The target is a thyroglobulin type-1 domain-containing protein from Percomorphaceae.

Target sequence: LNTVSVLLTTSTCFHTRPKTPCEHHKERAQATGSQGYPVAGAYVPQCDADGLYIPLQCHTSTGYCWCVNKDGQERAGTRTPPGSQPKDCVKPGETVGFR

Starting nanobody, numbered sequentially along the chain like the target: QVQLVESGGGLVQPGGSLRLSCAASGSIFSESLMGWYRQAPGKQRELVAHINPGGIIDYADSVKGRFTISRDNAKNTVYLQMNSLKPEDTAVYYCNERTFTYNSGRGGTLTVRISWGQGTQVTVSS

The two are predicted to dock like this:
Amino acid sequence: LNTVSVLLTTSTCFHTRPKTPCEHHKERAQATGSQGYPVAGAYVPQCDADGLYIPLQCHTSTGYCWCVNKDGQERAGTRTPPGSQPKDCVKPGETVGFR
Amino acid sequence: QVQLVESGGGLVQPGGSLRLSCAASGSIFSESLMGWYRQAPGKQRELVAHINPGGIIDYADSVKGRFTISRDNAKNTVYLQMNSLKPEDTAVYYCNERTFTYNSGRGGTLTVRISWGQGTQVTVSS
């Protein structure tokens, strides 16, 4: 897939910043298939430009979504099935439990 | 904004067949997870089948081997071919579209948009 090629090219061509846990997780998920290509339908973590887990994670093939902390750990009670609106993944303290 | 219009429901005898269609209009069909859900009286809405942009399909166990989901990207339409219908398949069938928008910049986000059709009734009765 072109996305995988772009990621590899970016990692090779620029800064030598160590990969983050999210980026390693993404790399492992993409490598579970043959030849390092993503397995069709596998969950691939969504990471931001700093390599942090995006607070809302989705398994886009199945439509399940959940909230994670910055270490990628699922917050209990936040998993939603396909067909339901994902939870608001606002950080604890201000709006948790309010909605 | 996305609009989903279902058609093809009706009354059939057990063992019969129906083909449901869902035409999508709006901006972004090609990256959507398309699906069919159903809700029988007194029950929660349940997944019947979904198909992602790459053609990966998942079926509820209760319909495997009898139902087939497909999509026609040229017509922005998803179909559900329902064969060997049983009385327990009686329900309102809803088309569903789910779009994932991934912004991978600093402080990146994943936005999920979910759209539902109005539903089409399927009744399987002798």

All structures and binding outcomes here are computed predictions, not measurements.

## Mutant 1

Q: Is predicted binding lower or higher after Leu33Pro, His50Met and Tyr102Phe in the binder?

A: Much lower, and the starting design remains the running best. Originally, Leu33 in CDR1 grazes the target's Thr60 to Gly63, and His50 in CDR2 rests against its Thr62. Tyr102 in CDR3 lies against target Gln46 and Ile54 and hydrogen-bonds to the Cys47 backbone. Phenylalanine lacks tyrosine's hydroxyl and proline restricts the backbone, but the mutant cannot be placed reliably, so the cause is uncertain.

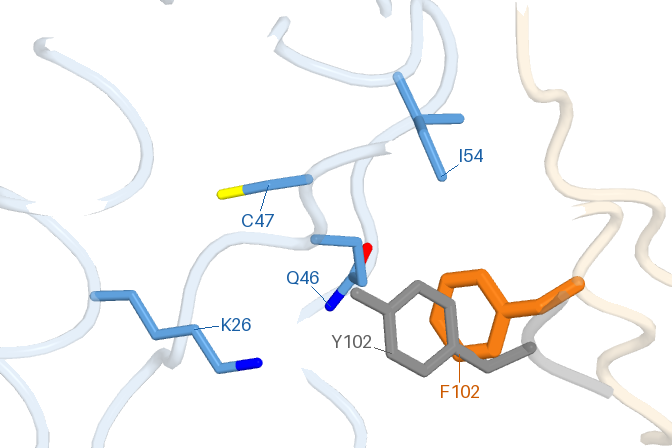
Tyr102Phe near target Gln46, Cys47 and Ile54, with the old side chain gray, the new one orange and target residues blue. Here and below, any dashes link polar atoms that lie close in one sampled model; the discussion ignores those that don't recur across predictions.

## Mutant 2

Q: Are Arg106Lys, Gly107Arg and Gly108Arg expected to weaken or strengthen binding?

A: They weaken it greatly in the prediction and are dropped. In the running best, Arg106 of CDR3 forms a salt bridge with target Asp50, and both glycines skim target Asp48. More positive charge might seem to suit this acidic loop, yet no dependable complex emerges. The arginines may crowd a turn that needs glycine's flexibility.

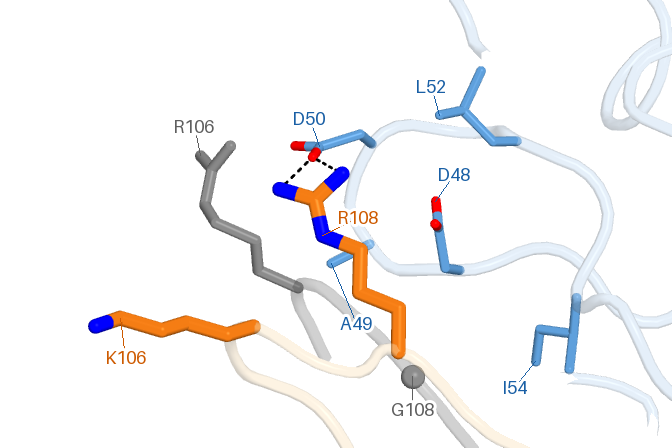
Gly108Arg and Arg106Lys near target Asp48, Ala49, Asp50 and Ile54.

## Mutant 3

Q: What happens to predicted affinity when Ile28Thr, Arg98Lys and Ser104Gly are introduced?

A: It rises sharply, and all three enter the running best. In CDR3, Arg98 rests against target Pro82, whereas Lys98 hydrogen-bonds to the backbone of target Gly63, Pro82 and Ser84. Lysine's compact charged tip plausibly fits well among these carbonyls. Position 104 keeps its backbone bond to target Ala49, and position 28 in CDR1 has no lasting contact either way. The contacts point to position 98, though this mutant does not isolate it.

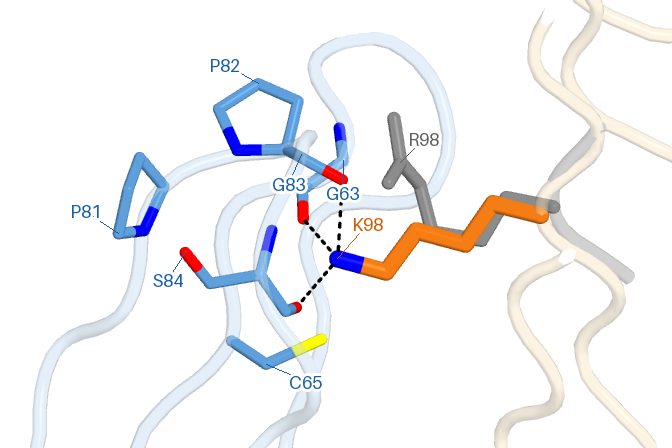
Arg98Lys near target Gly63, Pro82 and Ser84.

## Mutant 4

Q: Is complex formation predicted to be favoured or disfavoured by Gly54Asp, Arg106Gly and Gly108Ser?

A: Disfavoured, so the running best stands. Position 54 in CDR2 makes no stable contact before or after. Arg106, by now only brushing target Ala49 and Asp50, becomes a glycine that brushes Ala49 alone. Ser108 presses more closely than glycine on target Asp48 and Ile54 and bonds to the Ala49 backbone, while the binder's Gly105 loses its own bond to Ala49. The turn seems to rearrange without benefit.

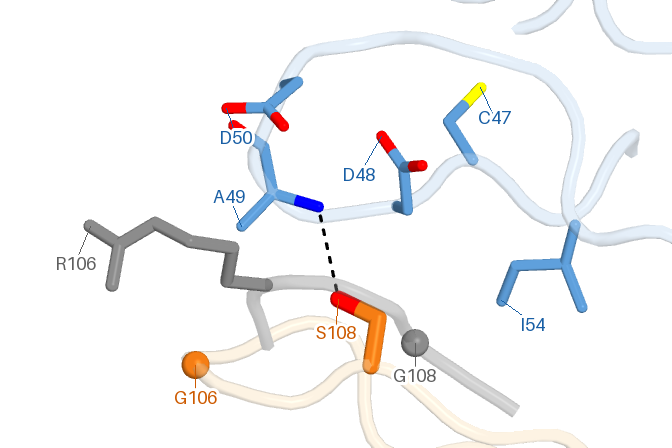
Gly108Ser and Arg106Gly near target Asp48, Ala49, Asp50 and Ile54.

## Mutant 5

Q: Is modelled binding lower or higher after Phe100His, Gly105Asp and Ile114Arg?

A: Far lower, with no trustworthy placement, and none is kept. All three sit in CDR3. In the running best, Phe100 covers target Cys58 and Thr60, Gly105 bonds backbone to backbone with target Ala49, and Ile114 leans on target Ser84 and Gln85. Two hydrophobic side chains turn polar and an acid arrives beside an acidic loop, any of which could be costly.

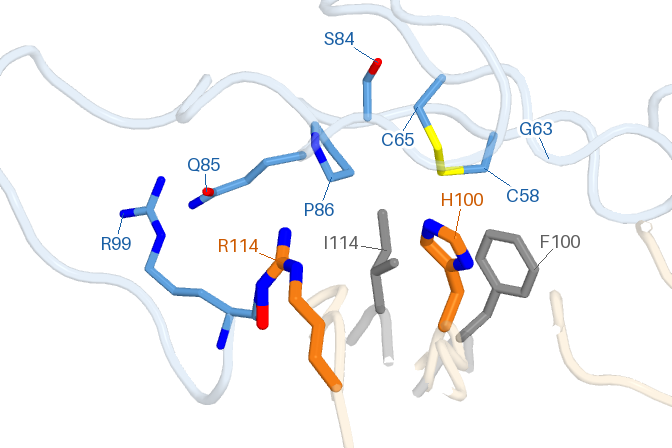
Phe100His and Ile114Arg near target Cys58, Ser84, Gln85 and Pro86.

## Mutant 6

Q: Is Asn52Ser predicted to weaken or strengthen binding?

A: It strengthens predicted binding and joins the running best. Asn52 in CDR2 touches target Ser61 and hydrogen-bonds to it, while Ser52 keeps the touch without the bond. The binder's Ile56 now reaches Ser61 too, and its Arg106 settles against target Asp50. The smaller side chain may let CDR2 fit more snugly, outweighing the lost bond.

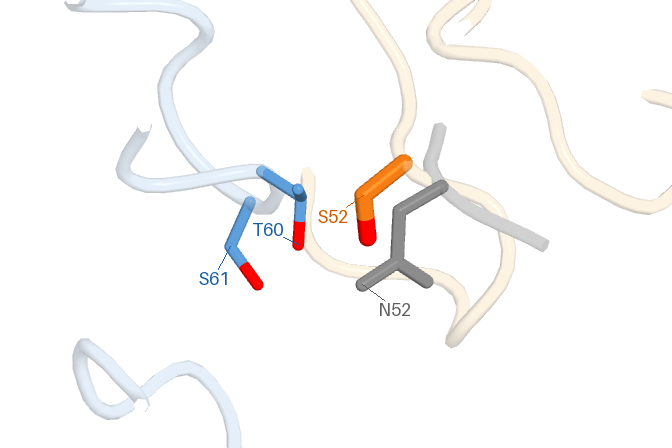
Asn52Ser beside target Thr60 and Ser61.

## Mutant 7

Q: What happens to computed affinity when Lys98Arg is introduced?

A: It falls steeply, so Lys98 stays. Arginine retains lysine's bonds to the backbone of target Gly63, Pro82 and Ser84, adds one to Pro81, and presses on Gly63 and Pro82. Elsewhere, the binder's Leu110 loses contact with target Gln46. The local contacts do not explain the fall, but the broad guanidinium group may displace CDR3. This supports a role for Arg98Lys in mutant 3.

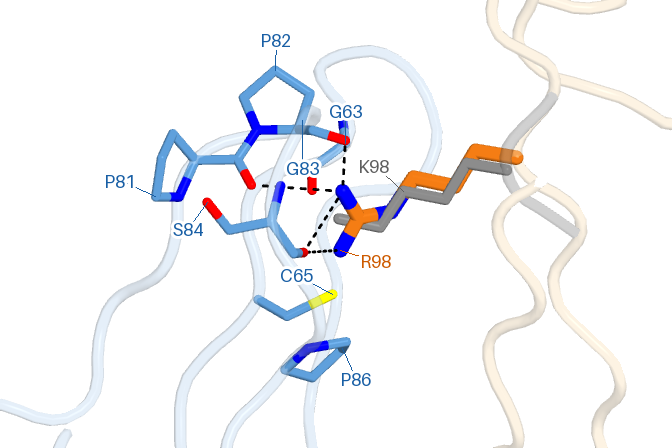
Lys98Arg near target Gly63, Pro81, Pro82 and Ser84.

## Mutant 8

Q: Does the model favour or disfavour complex formation after Arg106Ser?

A: Neither; formation is essentially unaffected, and the running best keeps Arg106. Arginine lies against target Asp50 and forms a salt bridge with it, while serine offers it a hydrogen bond. A positive charge therefore seems unnecessary here, perhaps because water competes for the pairing.

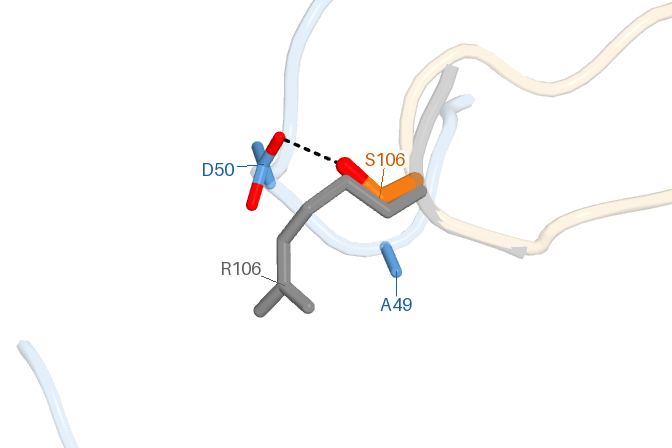
Arg106Ser beside target Ala49 and Asp50.

## Mutant 9

Q: Is predicted binding lower or higher after Thr28Ile?

A: Neither; it is about the same, and Thr28 stays. Neither side chain at this CDR1 position engages the target consistently, which suggests that Ile28Thr contributed little to mutant 3.

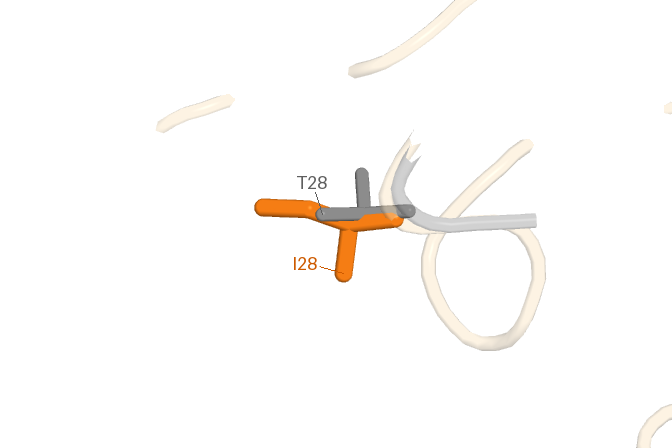
Thr28Ile, with no target residue near enough to draw.

## Mutant 10

Q: Are Phe100Tyr, Tyr102Phe and Gly107Arg expected to weaken or strengthen binding?

A: Predicted binding weakens greatly, and all are discarded. Position 100 gains a hydroxyl where phenylalanine meets target Cys58 and Thr60. Position 102 loses the hydroxyl that probably bonds to the target's Cys47 backbone, and a bulky residue replaces the glycine near its Asp48. The mutant's position on the target is too uncertain to show which matters.

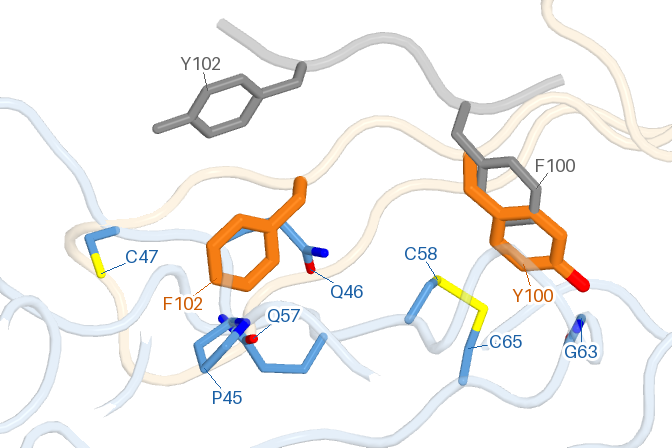
Phe100Tyr and Tyr102Phe, overlaid on the earlier design's pose, near target Gln46, Cys47, Gln57 and Cys58.

## Mutant 11

Q: What happens to predicted affinity when Tyr102Phe, Gly107Pro and Gly108Ala are introduced?

A: It drops sharply, no reliable complex forms in the model, and the running best is unchanged. The glycines previously pass lightly over target Asp48, with Gly108 also near Ile54, and proline and alanine may stiffen that turn. Tyr102Phe again removes the likely donor to target Cys47, but it never appears alone, so its share is unknown.

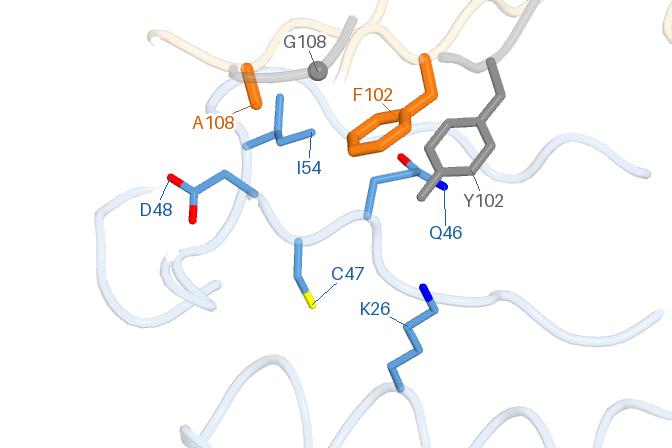
Tyr102Phe and Gly108Ala near target Gln46, Cys47, Asp48 and Ile54.

## Mutant 12

Q: Is complex formation predicted to be favoured or disfavoured by Lys98Thr, Tyr102Val and Gly104Ser?

A: Favoured, and all three pass into the running best. Thr98 gives up lysine's bonds to target Gly63, Pro82 and Ser84. Val102 keeps tyrosine's contact with target Gln46 but not those with Ile54 and Cys47. Ser104 and its neighbour Gly105 lose their backbone bonds to target Ala49, while the binder's Ile56 and Ile114 leave target Ser61 and Gln85, respectively.

The framework residue Tyr37 gains a bond to the target's Pro82 backbone, but the contacts, mostly losses, do not account for the improvement. Smaller side chains at 98 and 102 may let the binder seat better, though no single substitution can be credited.

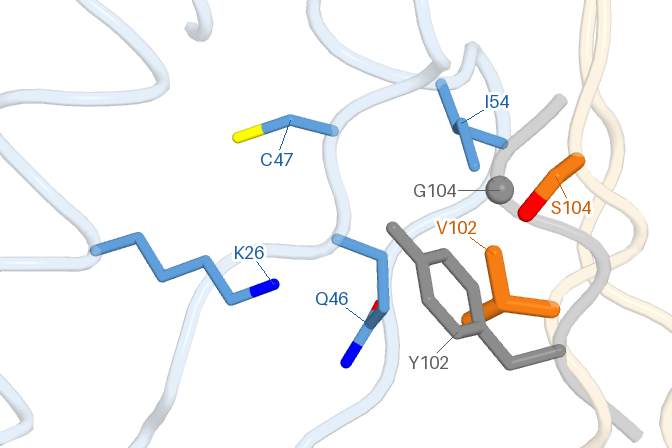
Tyr102Val and Gly104Ser near target Gln46, Cys47 and Ile54.

## Mutant 13

Q: Is computed binding lower or higher after Phe100Met, Gly108Glu and Leu110Ile?

A: Much lower, so none is carried forward. Met100 meets target Cys58 and Thr60 as phenylalanine does. Ile110 keeps leucine's contacts with target Gln46 and the Leu56 to Cys58 strand, and adds Ile54. Glu108 bonds to the target's Ala49 backbone and presses on Asp48, which glycine only skims. Charge repulsion there, or loss of the flat aromatic ring at 100, could explain the decline.

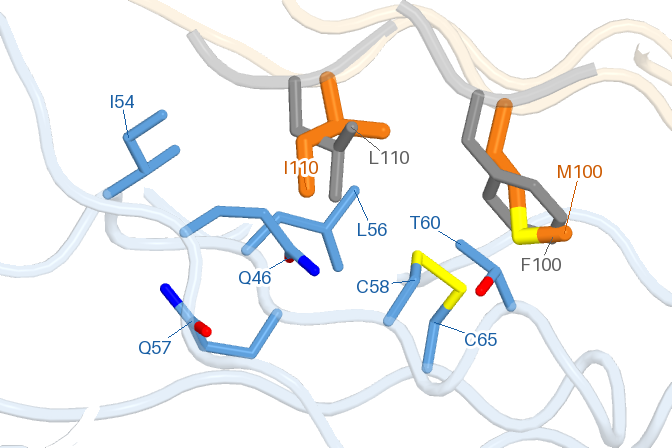
Leu110Ile and Phe100Met near target Gln46, Ile54, Leu56, Gln57, Cys58 and Thr60.

## Mutant 14

Q: Is Thr109Phe predicted to weaken or strengthen binding?

A: Neither; it holds steady, and Thr109 stays. Both residues at this CDR3 position only brush target Ile54, so the added ring apparently finds little surface to cover.

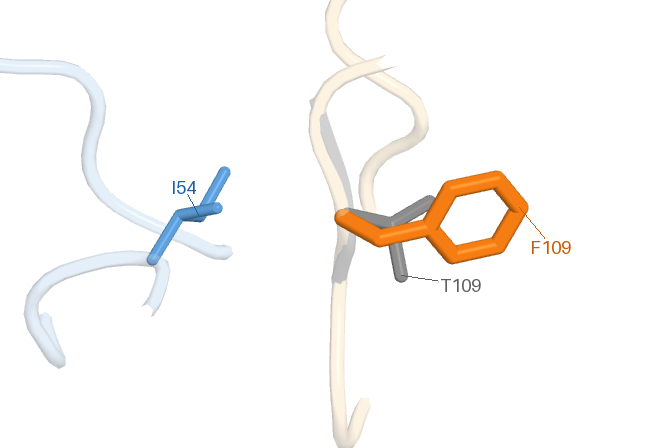
Thr109Phe beside target Ile54.

## Mutant 15

Q: What happens to modelled affinity when Phe100Met, Val112Phe and Ile114Tyr are introduced?

A: It falls a long way, and the running best stands. Before the substitutions, Phe100 covers target Cys58 and Thr60, Val112 sits against target Pro86, and Ile114 meets target Ser84. Aromatic rings at 112 and 114 may be too large for this loop, but the mutant has no credible docked structure and also changes position 100.

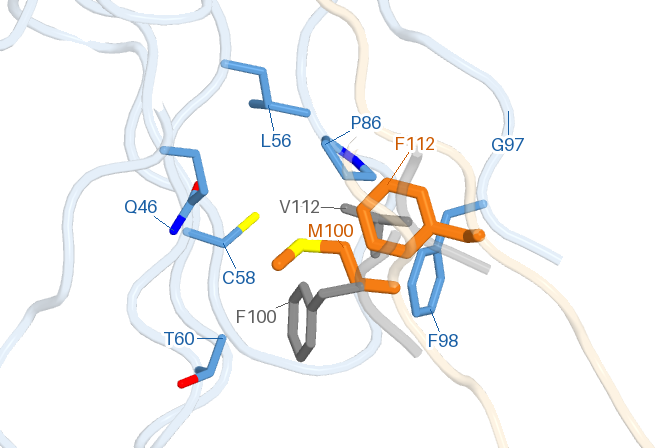
Val112Phe and Phe100Met near target Leu56, Cys58, Thr60 and Pro86.

## Mutant 16

Q: Is complex formation expected to be favoured or disfavoured by Ile56Leu, Gly108Pro and Leu110Arg?

A: Strongly disfavoured, and all are dropped. In CDR2, Leu56 keeps isoleucine's contact with target Ala40 but loses Gly41. Pro108 bears on target Asp48 more firmly than glycine does. Arg110 bonds to the backbone of the target's Leu56 but loses leucine's contact with Gln57. A charge against this partly hydrophobic strand, or a rigid turn, may cost more than the bond returns.

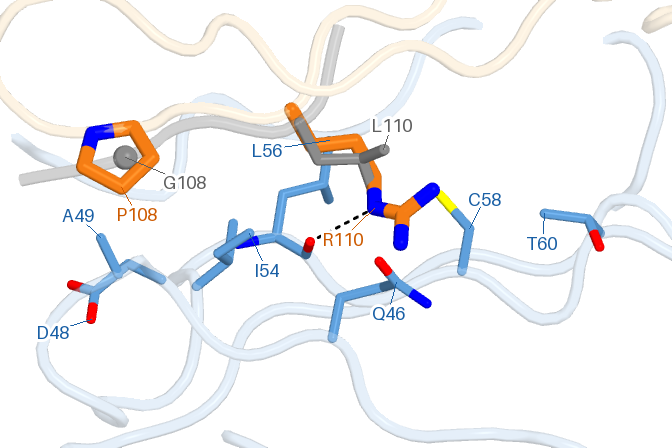
Leu110Arg and Gly108Pro near target Gln46, Asp48, Ile54, Leu56 and Cys58.

## What the target wants

The best design overall is mutant 12, which differs from the start by Ile28Thr, Asn52Ser, Arg98Thr and Tyr102Val. Its interface is modelled with confidence, and its predicted binding is far better than the starting design's.

Final sequence: QVQLVESGGGLVQPGGSLRLSCAASGSTFSESLMGWYRQAPGKQRELVAHISPGGIIDYADSVKGRFTISRDNAKNTVYLQMNSLKPEDTAVYYCNETTFTVNSGRGGTLTVRISWGQGTQVTVSS

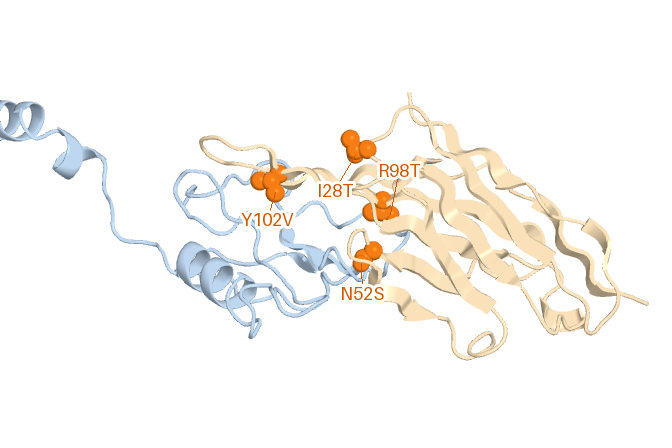
The final complex, with the target pale blue, the binder pale orange and side chains that differ from the start as orange spheres.

The predictions favour a largely hydrophobic CDR3 face: aromatic Phe100 on target Cys58 and Thr60, Leu110 along target Gln46 and Leu56 to Cys58, and Val102, Val112 and Ile114 on target Gln46, Pro86 and Ser84, respectively. Framework Tyr37 supplies hydrogen bonds to the backbone of target Pro82 and Gly83. In CDR2, His50 meets target Thr62 and Pro82, Ile56 covers target Ala40 and Gly41, and a small serine at 52 suits target Ser61 better than asparagine.

The clearest thing to avoid is arginine at binder position 98, where the better designs carry lysine or threonine. Every mutant that replaces Phe100, Gly107, Gly108 or Leu110, or puts phenylalanine at 102, is also predicted to bind worse, although always alongside other substitutions. Binder positions 28, 106 and 109 tolerate the single substitutions tried. Overall, the predictions appear to favour well-fitted side chains and a flexible CDR3 turn over extra charge or hydrogen bonds.